Designing a nanobody against a RelE/ParE family toxin

The surface this nanobody covers is a mostly helical patch, where exposed tyrosines and leucines sit among charged side chains. It belongs to a RelE/ParE family toxin from a type II toxin-antitoxin system of Fastidiosibacteraceae. Every structure and outcome here is a model's prediction, and none comes from an experiment.

The target sequence: MRNYKIKKFASESKHISDADLKETLNYFASLDDLGKQRYSLGGSLYKLKVATDNKGKSGSSRTIIVFSDGVVCYWVHCFKKNEKENFTKRELVDFKKLSSILLSLSDSDVQTLIADKKLFEVI

The starting nanobody: QVQLVESGGGLVQVGGSLRLSCVVSGSISDIYIIGWYRQAPGKRREMVADIDQDGDTNYAGSVKGRFTISRDNAKKTSYLQMNNVKPEDTGVYYCRLTGPKAYWGQGTQVTVSS

This is the structural model for those sequences.
């Protein structure tokens, strides 16, 4: 499954390793439909908790992803729990618009965005 | 080898209270979510509440403010406190362990009478 960060997420998530992102995605992708639905914001949008401490004692970062099962994940937003409790209807509409754009990208579009440093592969 | 056993179901009057318990036995991963689902006759099974390993909770809108989920990690037990019950709360309540492999309990009947 292809795995990318958008530029905004990369700047927001400097405290999170690519290994932690991959581990979180692997766990989420392993869940059945009910398990994935627990994290759903509607459409292809999900809110995931990424632990940044092996002990699990520090506050986890919250992330928004665009996810197409077995195909692709785009990490689009990173925030702390205490910074944002709920998204407004307007914010969710904006994320859904971004989701539609990202899911329409061809492989060549993705490579162009990577070359332009607007998209980064999670390695 | 993982088993979930629900208890505490029964008859309850409208406006009353009931407490359900779910005990998890067997070996489980470090990351688990314990949830409660319910199914009324002729309806799909729906999420009621869940709680993750950090104590973060989610509730269905229809039960928010009336039901409270909690967990005791030492006992591997989840509790669902049902207050101010309504006729629409009638159904079979199932405990679910969410993870790479999902596990379900056999269910406990809750019947709300007027």
């Amino acid at each position: 499954m292809r795995n990318y960060k958008i530029k905004k997420f990369a700047s927001e998530s400097k405290h999170i390793s690519d290994a932690d992102l991959k581990e979180t995605l692997n766990y989420f992708a392993s869940l059945d439909d009910l398990g994935k639905q627990r994290y759903s914001l509607g459409g292809s949008l999900y809110k995931l908790k990424v632990a940044t401490d092996n002990k699990g004692k520090s506050g986890s970062s919250r992330t928004i992803i665009v996810f197409s099962d077995g195909v692709v994940c785009y990490w689009v937003h990173c925030f702390k729990k205490n910074e944002k409790e709920n998204f407004t209807k307007r914010e969710l509409v904006d994320f859904k618009k971004l989701s539609s754009i990202l899911l329409s990208l061809s492989d060549s579009d993705v490579q162009t965005l990577i070359a332009d440093k607007k998209l980064f592969e999670v390695i | 080898q993982v088993q979930l056993v629900e208890s505490g179901g029964g008859l309850v009057q409208v406006g009353g209270s009931l407490r359900l318990s779910c005990v998890v036995s067997g070996s489980i991963s470090d990351i688990y979510i314990i949830g409660w689902y319910r199914q009324a006759p002729g309806k799909r099974r729906e999420m009621v509440a869940d709680i993750d390993q950090d104590g973060d909770t989610n509730y269905a809108g229809s039960v928010k403010g009336r039901f409270t989920i909690s967990r005791d990690n030492a006992k591997k037990t989840s509790y669902l406190q049902m207050n101010n019950v309504k006729p629409e709360d009638t159904g079979v309540y199932y405990c679910r362990l969410t993870g790479p492999k999902a596990y379900w309990g056999q269910g406990t009947q809750v019947t709300v009478s007027s």

We number each chain sequentially, without an antibody numbering scheme. At the start, the binder's CDR1 rests I31 on target Y27, and I33 on target R38 and Y39. CDR2 supplies salt bridges: D50 to target R38, D52 and D54 to target K49, and D56 to target K49, R62 and K81. In CDR3, P100 lies against target Y27, while R96 pairs with target D32 and joins framework Y37 and W104 around target L34.

Trial 1. We begin with I to M at position 31, D to E at 54, R to T at 96 and G to Q at 99. Computed binding goes down sharply. The variant has no reliable placement on the target, so we cannot read its contacts. Threonine cannot reproduce the salt bridge from binder R96 to target D32, a plausible cost, but any of the substitutions could contribute.

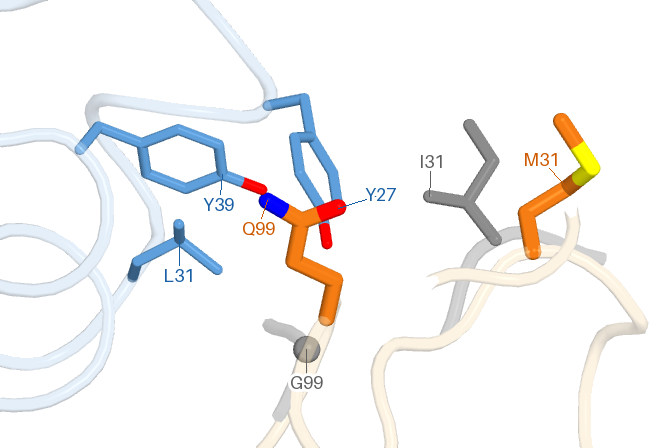
G to Q at 99 and I to M at 31, overlaid on the earlier pose, with old side chains gray, new ones orange and target Y27, L31 and Y39 blue. In every panel, a dashed line is a polar contact in that particular model; the text counts only contacts that most of the models share.

Trial 2. The starting design takes I to V at position 31, D to G at 50, R to L at 96 and G to P at 99. It becomes a far poorer predicted binder, with no dependable pose. The side chains that paired with target R38 and D32 are both gone, which suggests, without isolating either, that these charge pairs matter.

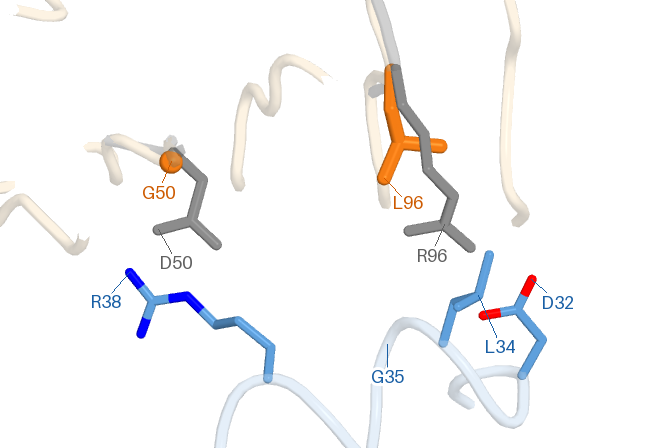
R to L at 96 and D to G at 50, overlaid on the earlier pose near target D32, L34 and R38.

Trial 3. Next is I to L at position 33, in CDR1. This ranks better and becomes the best design so far. Leucine stays against target R38 but leaves Y39; meanwhile binder N58 gains contact with target R38, and binder I31 comes off target Y27. Moving the side chain's branch may help the binder settle around that arginine.

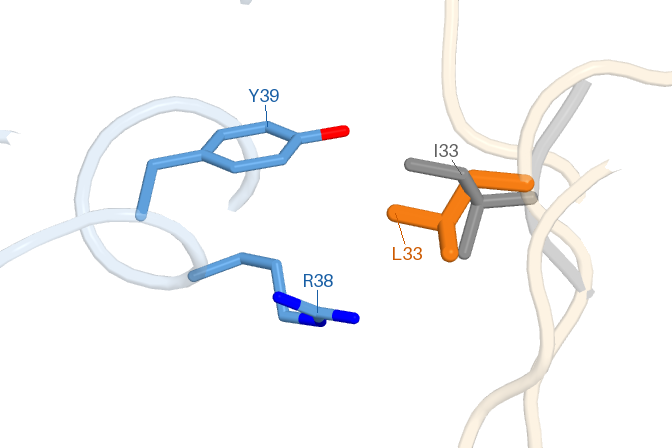
I to L at 33, beside target R38 and Y39.

Trial 4. With L33 carried forward, we try G to L at position 99, in CDR3. The variant comes out far behind in the prediction. Glycine only grazes target Y27 and L31, yet with leucine the complex cannot be placed with confidence. This version of the loop may need glycine's small size or backbone freedom.

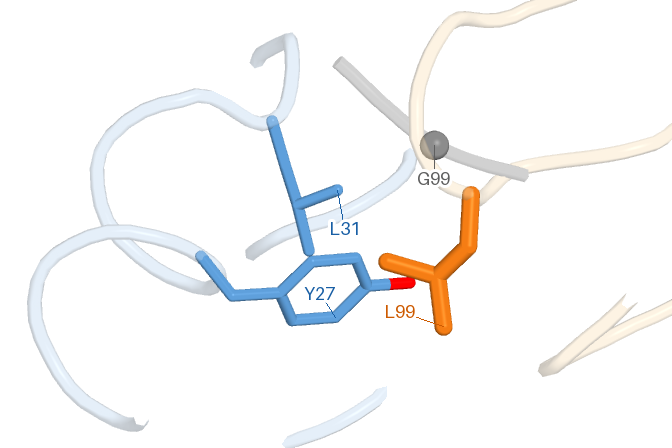
G to L at 99, overlaid on the earlier pose near target Y27 and L31.

Trial 5. Here we have L to Q at position 33, D to W at 54, T to V at 98 and P to L at 100. The result ranks far worse, and its pose is uncertain. Beforehand, these positions meet target R38, K49, L31, and Y27 with S30, respectively. Making a nonpolar contact polar while removing a salt bridge could hurt, though the causes cannot be separated.

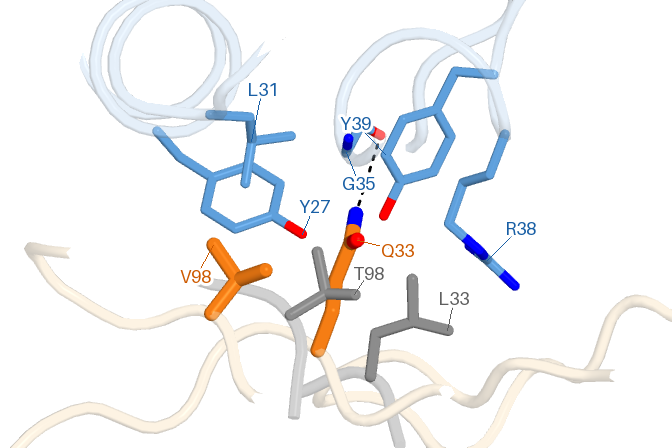
L to Q at 33 and T to V at 98, with target L31, G35 and R38.

Trial 6. CDR1 receives D to S at position 30 and I to R at 31. Computed binding goes up, and both substitutions are kept. Binder position 30 has no stable contact before or after. Arginine at 31 now lies against target Y27, where isoleucine had no lasting hold, while binder P100 leaves that ring. The arginine is the likelier contributor, although this trial does not isolate it.

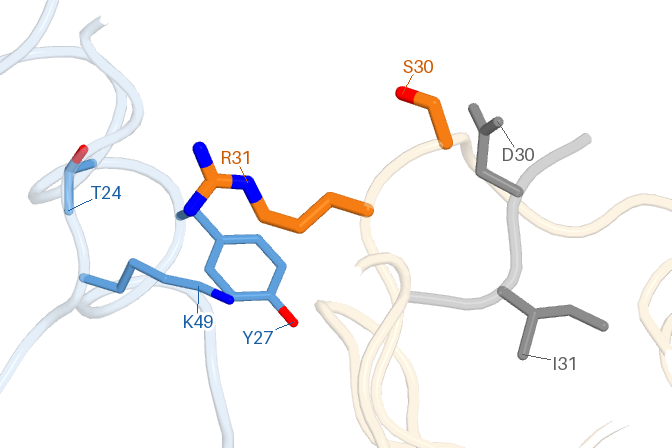
I to R at 31 and D to S at 30 near target T24, Y27 and K49, with the old binder overlaid on the new pose.

Trial 7. Now come Q to Y at position 53, N to K at 58, T to S at 98 and P to N at 100. This is a better predicted binder and the new best design so far. In CDR2, Y53 gains a hold on target Y27, and K58 keeps the contact with target R38. In CDR3, S98 hydrogen bonds to target D32 through both its backbone and side chain, where threonine only skimmed the surface; N100 merely brushes target S30 and D32. The pose shifts too: binder R31 forms a salt bridge with target E23 and binder L33 reaches target G35, while binder D52 loses its bridge to target K49, and binder D56 those to target R62 and K81. The gain belongs to the whole set.

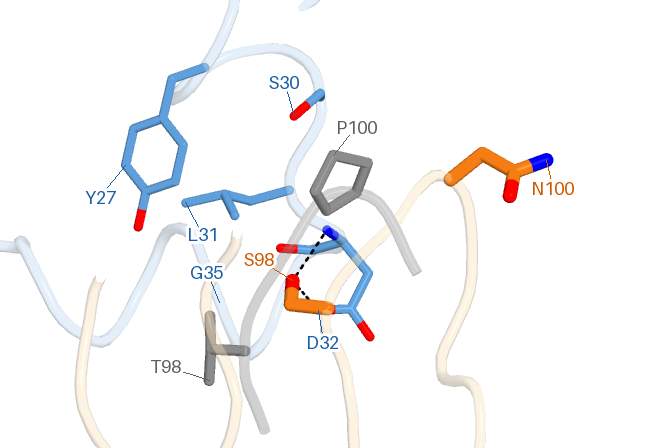
T to S at 98 and P to N at 100, with target S30, L31 and D32.

Trial 8. On that design we make L to A at position 33, D to V at 50, G to R at 99 and N to G at 100. Computed binding drops steeply, leaving no trustworthy pose. Alanine is probably too short to cover target L31, G35 and R38 as leucine does, and valine cannot form a salt bridge with R38. The backbone hydrogen bond from binder G99 to target D32 may also suffer.

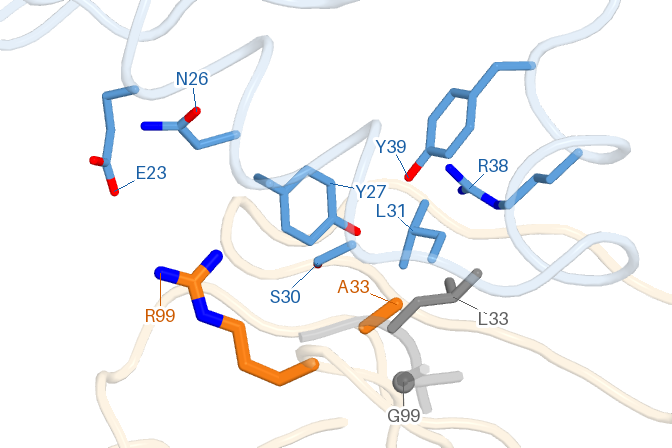
L to A at 33 and G to R at 99, with target Y27, S30, L31 and R38.

Trial 9. The substitutions are D to S at position 50, S to N at 98, G to R at 99 and N to K at 100. Together they rank worse. At 50, a hydrogen bond replaces the salt bridge to target R38. Binder N98 bonds to the backbone of target D32, but positions 99 and 102 lose their bonds to that residue, and binder R96 leaves target L34. The new lysine bonds to target A29 and S30 and pairs with D69, yet sits near the target's like-charged K36. These additions apparently fail to cover the losses.

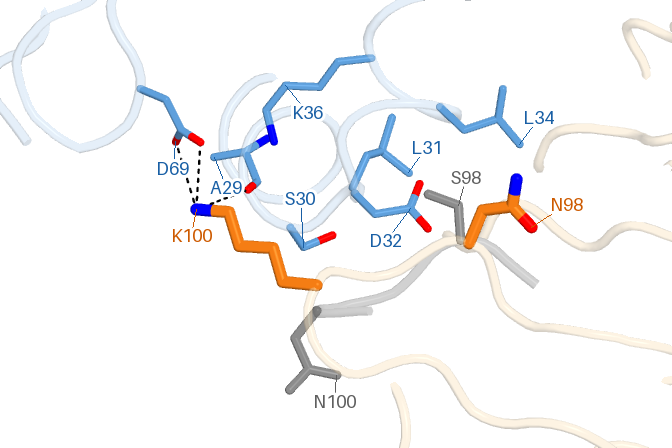
N to K at 100 and S to N at 98, with target A29, S30, D32, K36 and D69.

Trial 10. Consider Y to N at position 32, D to R at 50, D to S at 52 and G to R at 99. This variant falls far behind in the prediction and finds no convincing pose. In the best design so far, binder D50 and D52 both pair with target R38, and D52 hydrogen bonds to target Y39. Removing both acids and adding a positive charge plausibly turns attraction into repulsion.

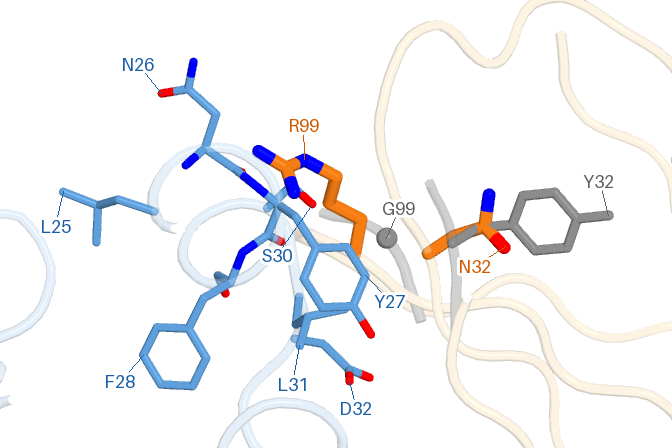
G to R at 99 and Y to N at 32, overlaid on the earlier pose near target Y27, S30 and D32.

Trial 11. We try Y to L at position 32, D to Y at 50, D to N at 52 and D to G at 56. The result is a much poorer predicted binder, whose placement is unreliable. Binder Y32 hardly meets the target, whereas each replaced aspartate forms a salt bridge with target R38. Losing that acidic cluster is the likeliest explanation.

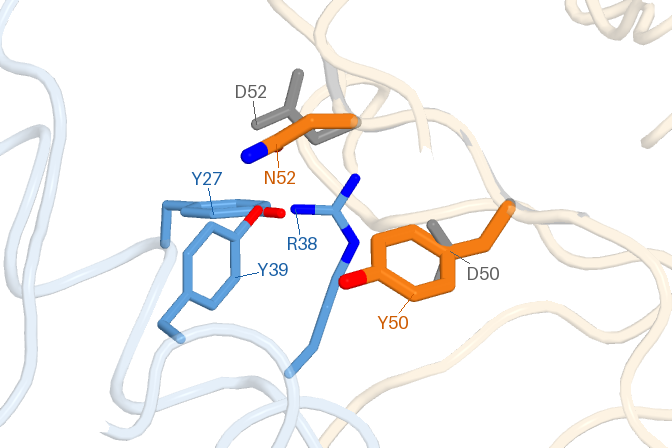
D to N at 52 and D to Y at 50, overlaid on the earlier pose near target Y27, R38 and Y39.

Trial 12. CDR2 takes Y to R at position 53. Computed binding is about unchanged, so tyrosine stays. Arginine keeps the contact with target Y27 and adds a salt bridge to E23. However, binder R31 no longer lies closely against those residues, and binder D54 loses its bridge to target K49. The binder's two arginines may be competing for one patch.

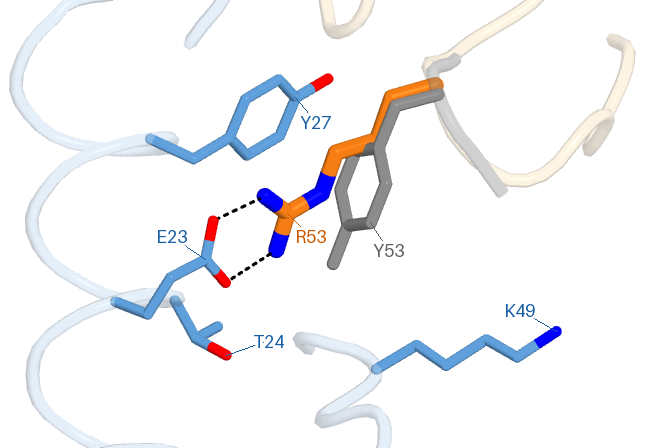
Y to R at 53, with target E23, T24, Y27 and K49.

Trial 13. In CDR1 we make R to T at position 31. This ranks worse. Arginine lies along target E23 and Y27 and pairs with the glutamate, while threonine only brushes Y27; binder A102 also loses its hydrogen bond to target D32. Reach and positive charge both seem useful here.

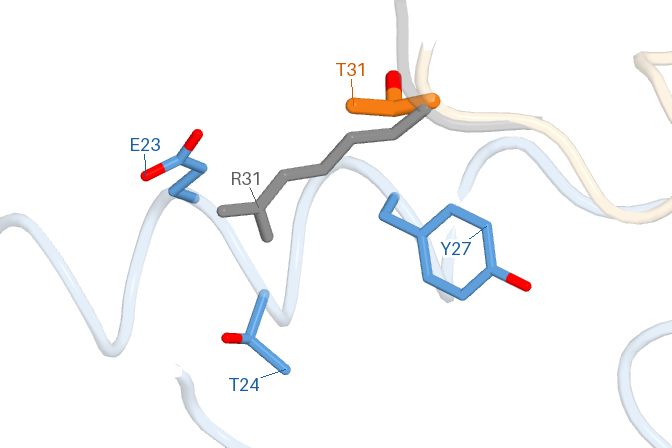
R to T at 31, with target E23, T24 and Y27.

Trial 14. Next are D to S at position 52, Y to F at 53, D to S at 56 and N to Y at 100. Computed binding goes down a long way. Phenylalanine still covers target Y27, and binder position 100 remains marginal. Both serines, though, give up salt bridges to target R38, and S52 loses the hydrogen bond to target Y39. Position 56 keeps its backbone bond to R38, so the missing carboxylates look like the main cost.

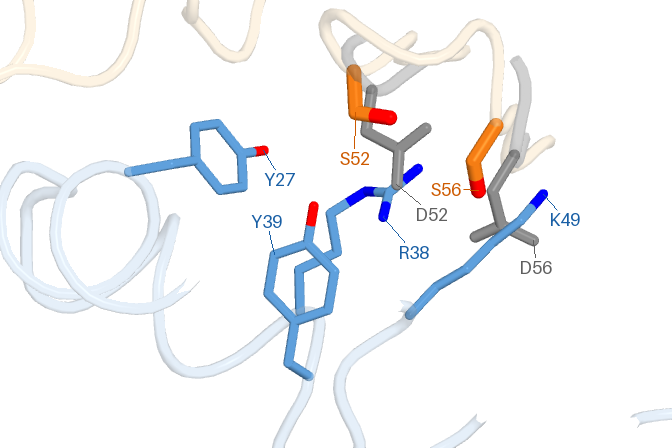
D to S at both 52 and 56, with target R38, Y39 and K49.

Trial 15. We combine D to L at position 54 with G to L at 99. The pair comes out roughly level in the prediction and is not kept. Binder L54 still rests on target K49 without a salt bridge, suggesting that this charge is dispensable. Binder positions 99 and 102 lose their backbone bonds to target D32, and R31 comes off target Y27. The contacts do not explain why leucine at 99, so costly in trial 4, is tolerated here; the altered loop or the accompanying substitution may matter.

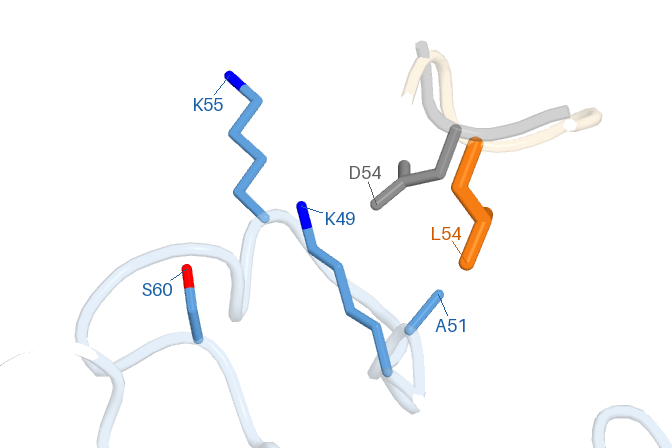
D to L at 54, with target K49, A51, K55 and S60.

Trial 16. This trial brings Y to V at position 32, Y to W at 53, D to E at 56 and S to N at 98. It ranks about the same, and the best design so far stands. Valine remains peripheral, tryptophan covers target Y27 and A51, and glutamate preserves both bonds to target R38. Asparagine meets target L31 and still bonds to the backbone of D32. Binder G99 and A102 lose their bonds to target D32, with G99 turning to target S30. Preserving the ring and the acid probably helps keep the balance.

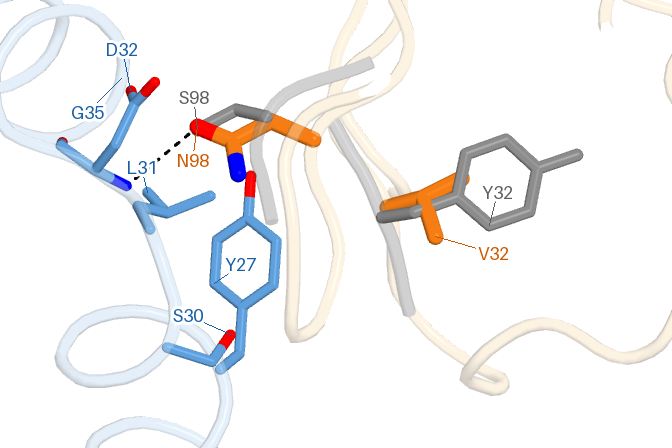
S to N at 98 and Y to V at 32, with target Y27, L31 and D32.

Trial 17. We make R to I at position 31, L to I at 33, Y to H at 53 and K to N at 58. This is a far poorer predicted binder. I33 adds contact with target Y39 and H53 stays on target Y27, but I31 loses target E23 and Y27, and N58 scarcely reaches target R38. Some CDR3 hydrogen bonds to target D32 also disappear, as does the bridge from binder D54 to target K49. Several losses probably add up.

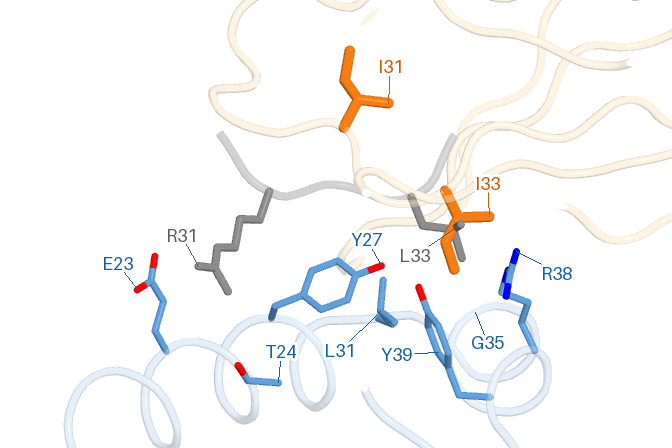
L to I at 33 and R to I at 31, with target E23, Y27, R38 and Y39.

Trial 18. The substitution is R to G at position 31. Computed binding goes down. Glycine loses the salt bridge to target E23 and makes only glancing contact with Y27. With no changes in contact elsewhere, this agrees with the threonine result: the arginine side chain itself appears to contribute.

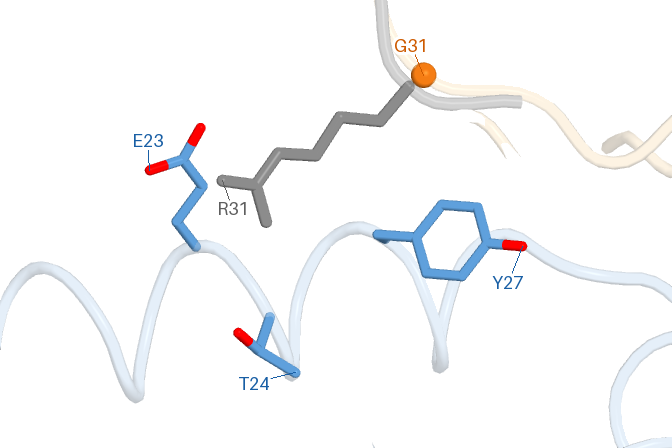
R to G at 31, with target E23, T24 and Y27.

The best design overall is the one from trial 7, which ranks far better than the start and has a confidently predicted interface. Its substitutions leave the binder with S30, R31, L33, Y53, K58, S98 and N100.

Its sequence: QVQLVESGGGLVQVGGSLRLSCVVSGSISSRYLIGWYRQAPGKRREMVADIDYDGDTKYAGSVKGRFTISRDNAKKTSYLQMNNVKPEDTGVYYCRLSGNKAYWGQGTQVTVSS

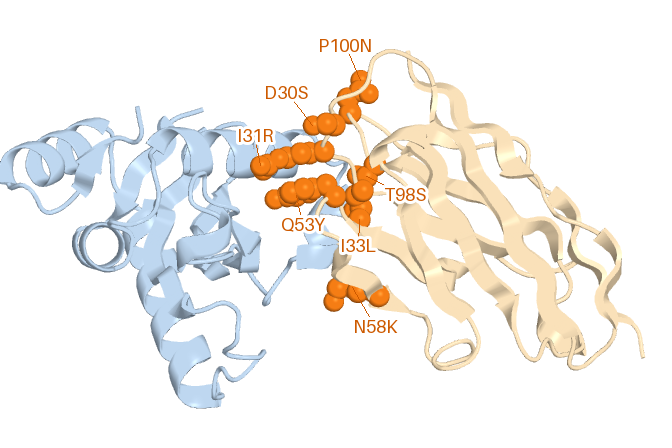
The whole final complex, with the target pale blue, the binder pale orange and side chains that differ from the start as orange spheres.

So what does this target want? Above all, the predictions favor acids at binder positions 50, 52 and 56 around target R38, with D52 also bonding to target Y39. Every variant that removes any of these charges ranks worse, though always alongside other substitutions; glutamate appears acceptable at 56. Nearby, the predictions prefer leucine at 33, lying across target L31, G35 and R38.

At target E23 and Y27, they favor a long, positive arginine at binder position 31, supported by a ring or another arginine at 53. At target D32, they favor keeping binder R96 for its salt bridge and its contact with target L34, a small hydrogen-bonding residue at 98, and a loop backbone within bonding distance. Glycine is the safest choice at 99, although bulk is sometimes tolerated.

The charge at binder position 54 looks negotiable. What the predictions discourage is stripping the acids around target R38, shortening the side chain at binder position 31, or trading the central interactions for new ones at the rim.